The target was a DUF2383 domain-containing protein from Microvirga. Its site comprised two helical stretches and the short loop between them.

Target sequence: MTQSIGRTHMPANTTHHSAHMGNGVTHLQSSELQSFLQSLRATLAAIDFAYESDMETVRKSSVDELFKQATIRRLQEQHRERRMPCVAQLERLQERIQARAA

Starting minibinder, 82 residues: SMRELARMVAGKRRQMAAARNSGEVLEIAISVLVFLKRAHDQAQAEGDKELAAEIEKIQLEMAKEISEKHREHVEAEERAAA

Folding the sequences together gives this model.
């Protein structure tokens, strides 16, 4: 939620300029971008964790070895496919964060 | 529960019977192995030994069924490519 009611308000104006618009609004946008960035990282970590769990499940299963190796290759391919959108979003977000700082 | 397990397993068997090629069998196999492992872990965490033993039995049955189905498709695909 965005509230800018920092009380400080009448702010104070004067010092506060910070840029202020830049100050209040930029901080909120930057905070929201960092929160989204952290969410993407958590999603990626969850994808990686699920992948490692699935790999262990297949490795410990009783399917024959030739089939097991085919299944492992498919899991690796699925993992790449599942990661790709999240990684792409993460890279774009990081670029936006850097551009704003410039 | 045992009833929910039976429903899910029956669904996986239907998917396997409908698989059109070896790649689809691999997709279904991953789904089956992951589902059964998760169900087994849950049954063990809850101390439900009867359910855990049934899942172990199904794990062996499905592993055999999946391997056989995959081999059928691979052999058919090799004949078509020859």
């Amino acid at each position: 939620m965005t509230q800018s009611i920092g009380r400080t308000h009448m702010p104070a104006n004067t010092t506060h300029h910070s840029a202020h618009m830049g100050n209040g609004v930029t901080h909120l946008q930057s905070s929201e971008l960092q929160s989204f960035l952290q969410s993407l990282r958590a999603t990626l970590a969850a994808i990686d964790f699920a992948y490692e769990s699935d790999m262990e499940t297949v490795r410990k299963s009783s399917v024959d070895e030739l089939f097991k190796q085919a299944t492992i290759r498919r899991l690796q391919e699925q993992h790449r496919e599942r990661r790709m959108p999240c990684v792409a979003q993460l890279e774009r977000l990081q670029e936006r964060i850097q551009a704003r700082a410039a | 529960s045992m009833r929910e397990l039976a429903r899910m397993v029956a669904g996986k068997r239907r998917q396997m019977a409908a698989a059109r090629n070896s790649g689809e069998v691999l997709e279904i196999a991953i789904s089956v192995l992951v589902f059964l492992k998760r169900a087994h872990d849950q049954a063990q965490a809850e101390g439900d030994k009867e359910l855990a033993a049934e899942i172990e039995k199904i794990q062996l049955e499905m592993a055999k069924e999946i391997s056989e189905k995959h081999r059928e498709h691979v052999e058919a695909e090799e004949r078509a490519a020859a």

On the target, the loop ran from S61 to D64, and the following helix presented F67, A70, T71, R74, L75 and Q78. The binder met this surface with its second and third helices. All structures and binding outcomes described here were computed rather than measured.

The first step, K37I, replaced a helix 2 lysine that rested against target T57. In simulations of the complex, the variant was predicted to bind less favorably than the incumbent, the best design so far. It could not be placed reliably on the target, so contacts offered no explanation.

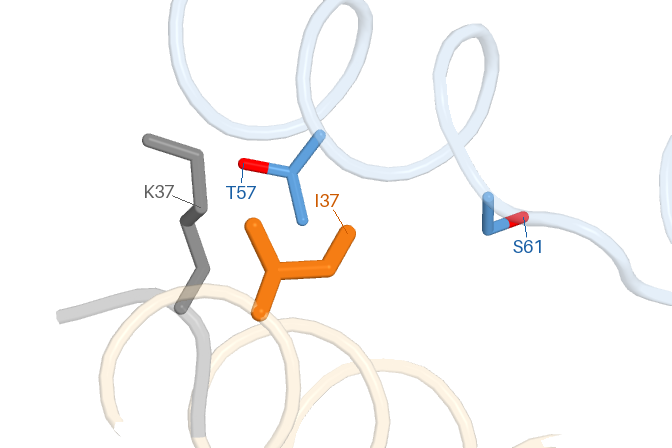
K37I near target T57 and S61, with the old side chain in gray, the new one in orange and target residues in blue. Each close-up shows one of several predicted models, with close polar atoms joined by dashes; the text counts only contacts that most of the models share.

L33T changed a helix 2 leucine that lay against S61 and V63 in the target's loop. With it in place, the binder was predicted to underperform the incumbent. The bound arrangement was uncertain, but a shorter, polar threonine would plausibly cover the loop less well.

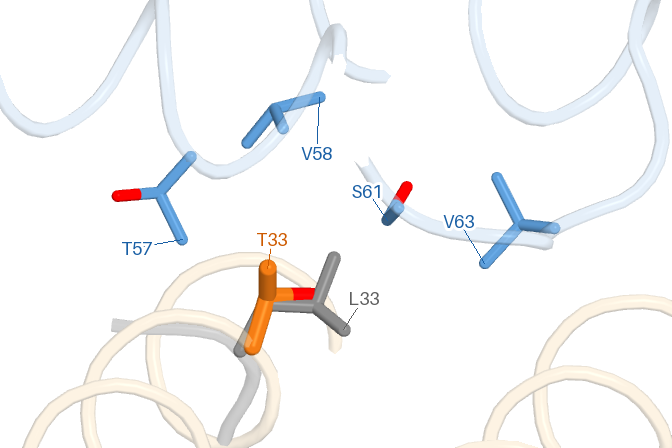
L33T with target T57, V58, S61 and V63.

H70K exchanged a helix 3 histidine in contact with target F67. The mutation shifted predicted binding sharply for the worse. No dependable structure emerged, though a flexible, charged lysine may have been a poor substitute for a flat ring beside phenylalanine.

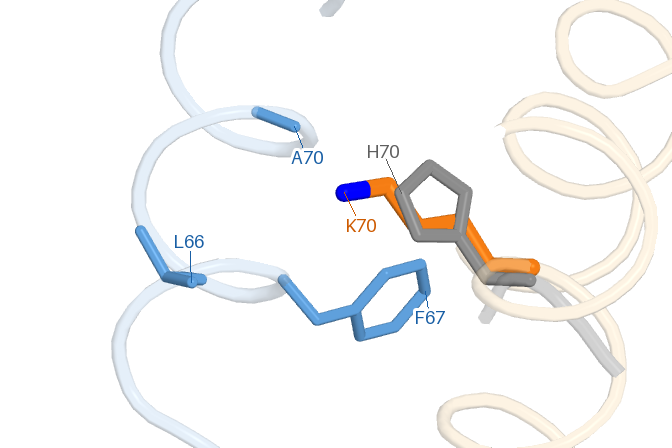
H70K with target L66, F67 and A70.

S67R was evaluated at a helix 3 serine that only grazed target V63, D64 and F67. This binder was expected to bind about as strongly as the incumbent, and was not kept. Arginine settled against target D64, while binder L33 and A63 lost contact with target V63, so gain and loss may have cancelled.

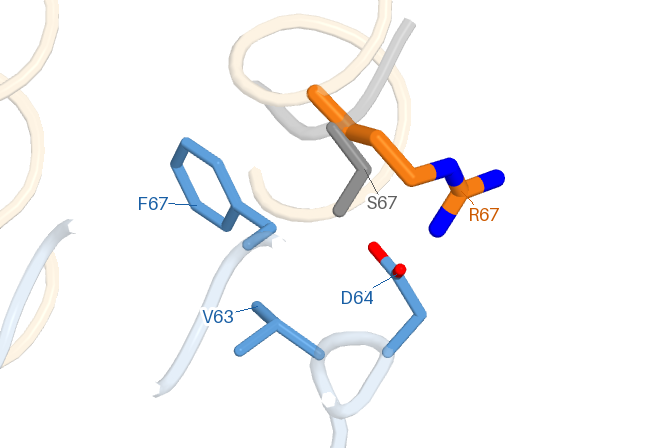
S67R with target V63, D64 and F67.

L26V shortened a helix 2 leucine that touched target F67, A70 and T71. In simulations, the variant was predicted to bind more favorably, and it became the incumbent. Valine kept target F67 and T71 and met R74 in place of A70, suggesting that a compact hydrophobic group fitted better against this helix.

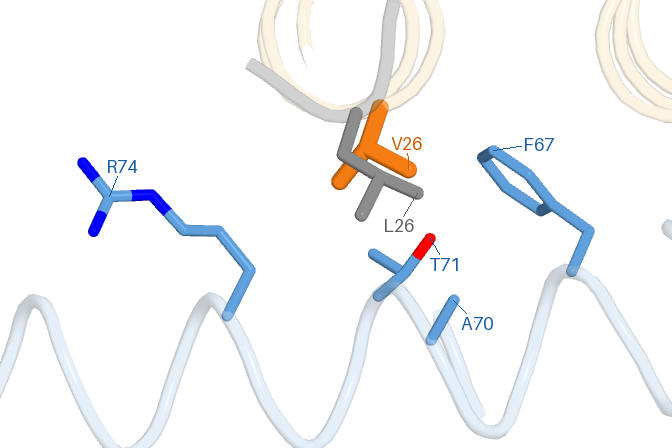
L26V with target F67, A70, T71 and R74.

V26Y put an aromatic ring where that valine met target F67, T71 and R74. The modelled binder fell short of the incumbent. Tyrosine reached target F67, A70 and R74 but not T71, and binder E27 stopped packing against R74. The ring was probably too bulky to leave its neighbors undisturbed.

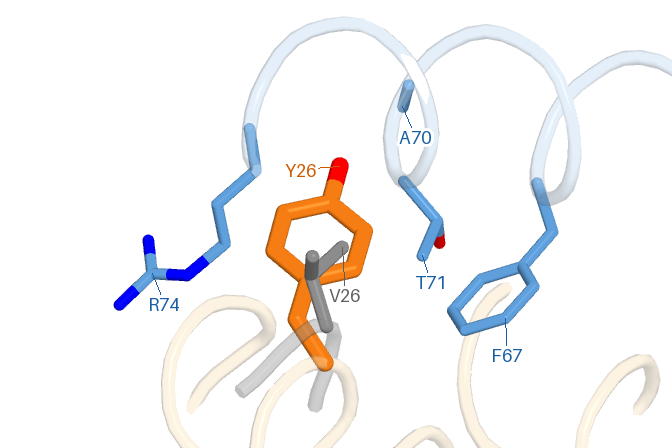
V26Y with target F67, A70, T71 and R74.

K37Y returned to the binder lysine lying against target T57. Placed in the incumbent, it moved predicted binding unfavorably. Tyrosine still touched T57, so the contacts did not account for the loss. Taken with K37I, the result suggested that lysine's charge or flexibility mattered here.

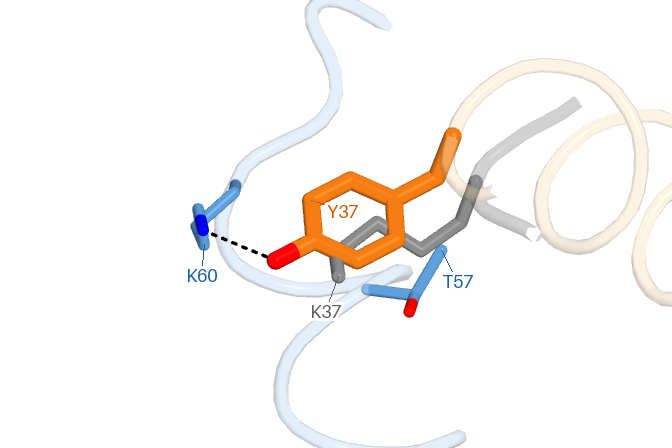
K37Y with target T57 and K60.

F35S removed a helix 2 ring that had no lasting contact with the target. Computed binding was about as strong as the incumbent's, and the mutation was not retained. Serine did not engage the target either, consistent with a position outside the interface.

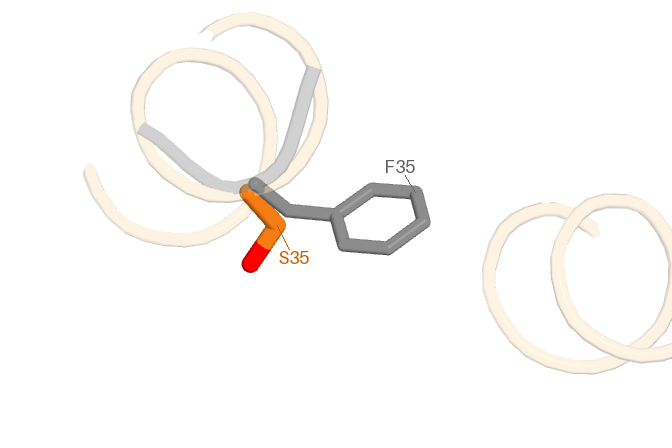
F35S, with no target residue near enough to draw.

A52V enlarged a helix 3 alanine that likewise had no regular partner on the target. The variant was computed to bind about as favorably as the incumbent, which stayed in place. Valine also remained clear of the target, which probably explained the indifference.

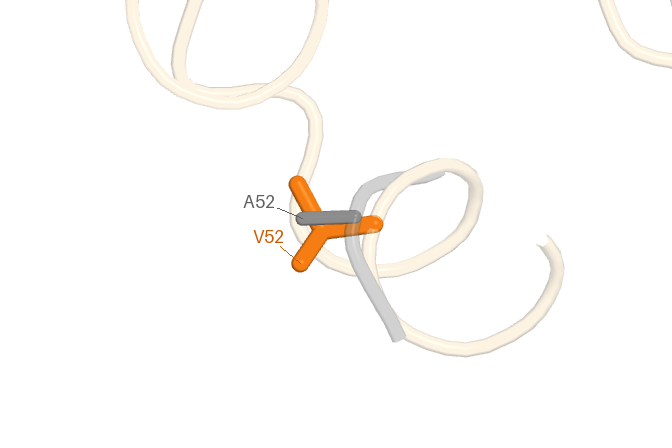
A52V, with no target residue close enough to be shown.

A29I introduced a branched side chain at a helix 2 alanine that sat against target F67. With it, the binder was predicted to fall far behind the incumbent. The complex could not be modelled with confidence. Most likely, alanine had left room for the target's ring and isoleucine crowded it.

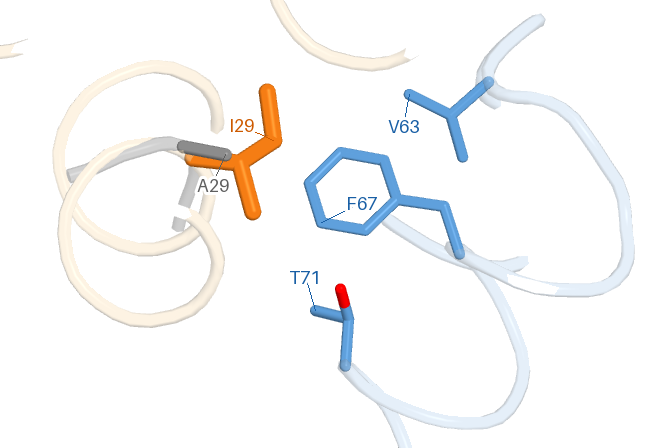
A29I with target V63, F67 and T71.

V26T swapped a methyl for a hydroxyl on the binder valine contacting target F67, T71 and R74. The change shifted computed binding unfavorably. Threonine held on to T71 and R74 but lost F67. Because the two side chains are nearly the same shape, the result pointed to a need for nonpolar surface as well as small size.

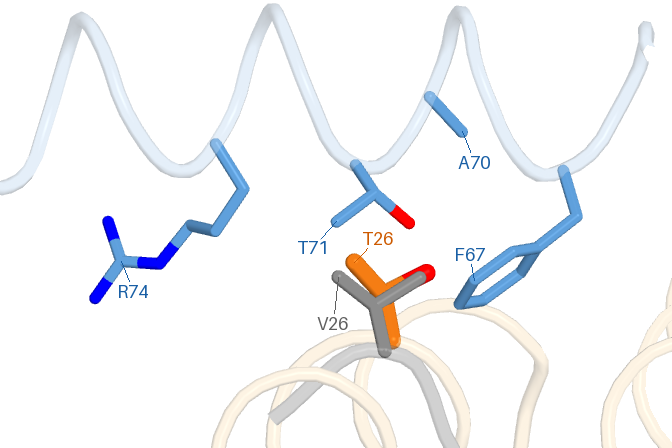
V26T with target F67, A70, T71 and R74.

L60F was tested at a helix 3 leucine that just brushed target S62. This binder was predicted to bind about as well as the incumbent, and was set aside. Phenylalanine made the same marginal contact, so its added surface apparently went unused.

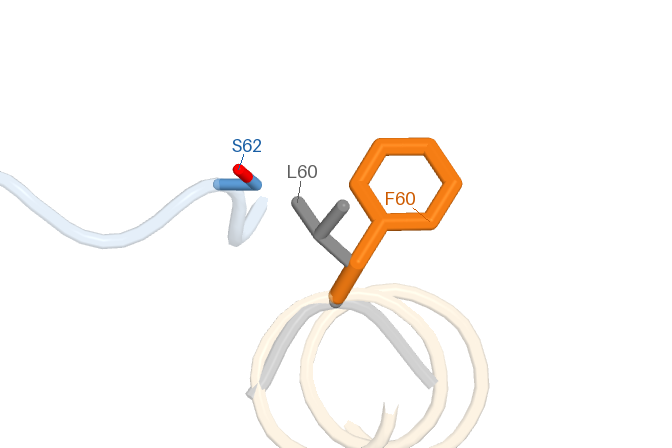
L60F with target S62.

L60T made the same binder leucine, at the fringe of target S62, smaller and polar. In simulations, the variant's predicted binding was roughly level with the incumbent's, and leucine stayed. Threonine also only skimmed S62, suggesting that this position was too peripheral for size or polarity to count for much.

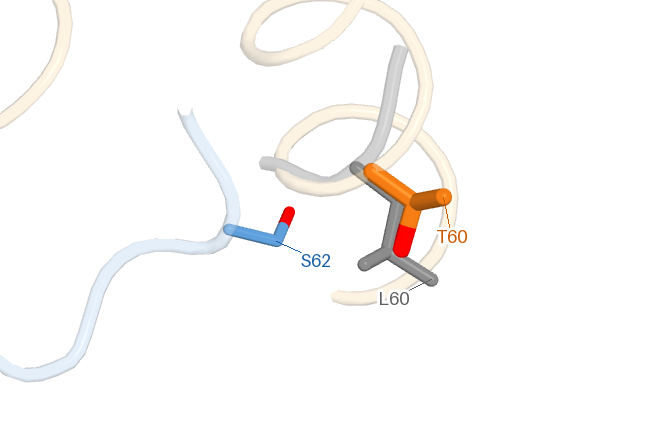
L60T with target S62.

I66M replaced a helix 3 isoleucine that lay against target V63 and F67. With methionine in place, the binder was predicted to outbind the incumbent by a wide margin, and L26V+I66M was carried forward. Methionine's own packing was confined to target F67, but binder V25 now also reached that ring, and binder V26 gained target A70. The flexible, unbranched chain may have let helix 2 settle more closely onto the target.

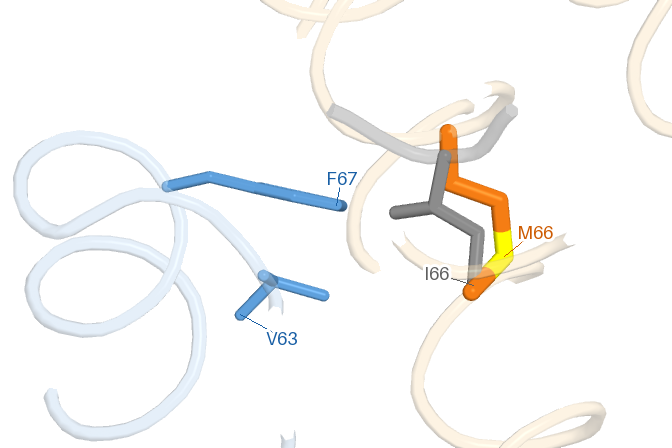
I66M with target V63 and F67.

A63Y enlarged a helix 3 alanine nestled against S62 and V63 of the target's loop. Added to the new incumbent, it worsened predicted binding. Tyrosine touched target S61 and V63, while binder L33 lost target S61 and binder S67 no longer packed against target D64. The ring seemed to displace its neighbors from the loop.

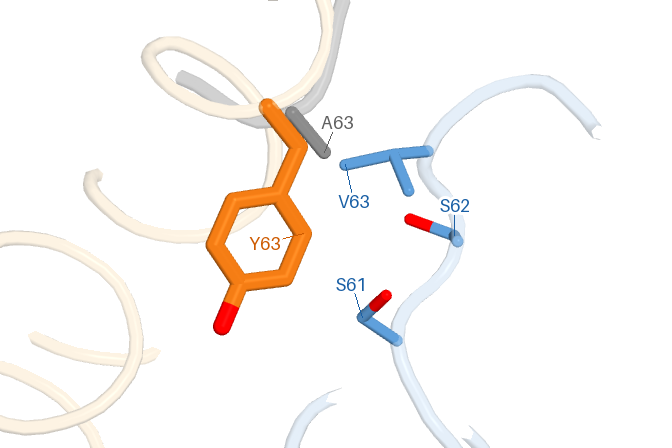
A63Y with target S61, S62 and V63.

E27D shortened a helix 2 glutamate that lay along target R74, formed a salt bridge with it and hydrogen-bonded to target Q78. The modelled binder bound about as strongly as the incumbent, which was retained. Aspartate preserved only the salt bridge, implying that the charge pairing may have mattered more than the other contacts.

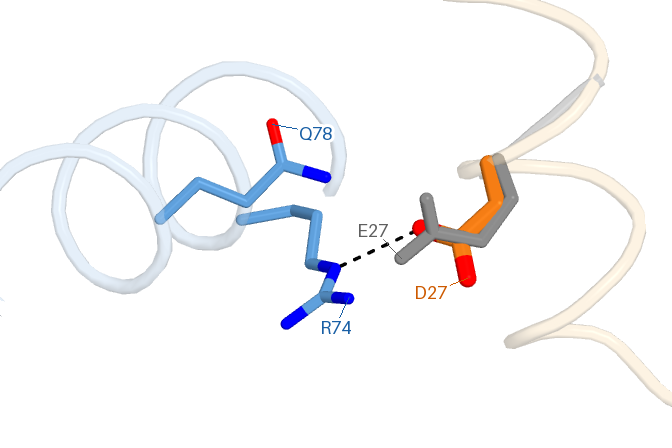
E27D with target R74 and Q78.

S67V changed the helix 3 serine, which in this incumbent rested on target D64 and hydrogen-bonded to its backbone. In simulations, the variant was predicted to bind less favorably. Valine touched target V63, D64 and F67, but the hydrogen bond was gone and the binder shifted, separating its V26 from target F67 and its A63 from target S62. The hydroxyl had probably helped to hold the binder in register.

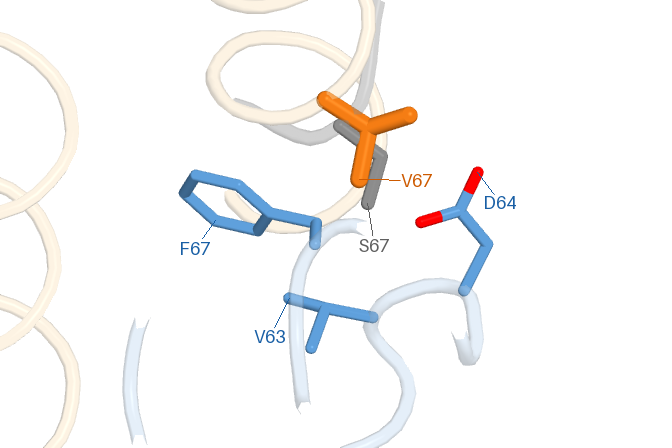
S67V with target V63, D64 and F67.

The best design overall was L26V+I66M, which had a confidently modelled interface and was predicted to bind far better than the start.

Final sequence: SMRELARMVAGKRRQMAAARNSGEVVEIAISVLVFLKRAHDQAQAEGDKELAAEIEKIQLEMAKEMSEKHREHVEAEERAAA

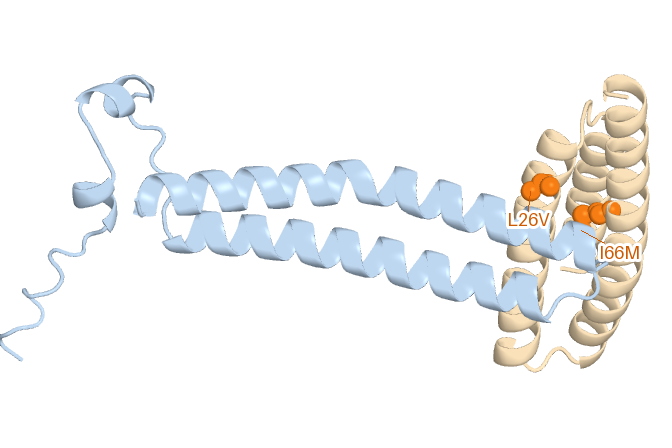
The whole final complex, with the target in pale blue, the binder in pale orange and the L26V+I66M side chains as orange spheres.

The predictions favored a binder that closely surrounded target F67, here with V25, V26, A29, M66 and H70. Fit appeared to matter more than bulk. Binder position 26 did best with a compact, nonpolar valine, ahead of leucine, tyrosine and threonine, and position 66 did much better with flexible methionine than with isoleucine. The largest predicted losses also lay beside this ring, from enlarging binder A29 to isoleucine and from replacing binder H70 with lysine.

Along the target's loop, the predictions favored a hydrophobic leucine at binder position 33, a small alanine at 63 and a serine at 67 able to hydrogen-bond to the backbone of target D64. On the flanks, they preferred lysine at binder position 37, against target T57, and accepted either acidic residue at 27, opposite target R74. Binder I30 on target T71, R74 and L75, binder V34 on target D54, and a salt bridge from binder R71 to target D64 completed the interface but were never varied. The mutations tried at binder positions 35, 52 and 60 made little difference. The changes to avoid, by these predictions, were added bulk at binder positions 26, 29 and 63, a polar threonine at 26 or 33, valine at 67, lysine at 70, and hydrophobic or aromatic replacements for K37.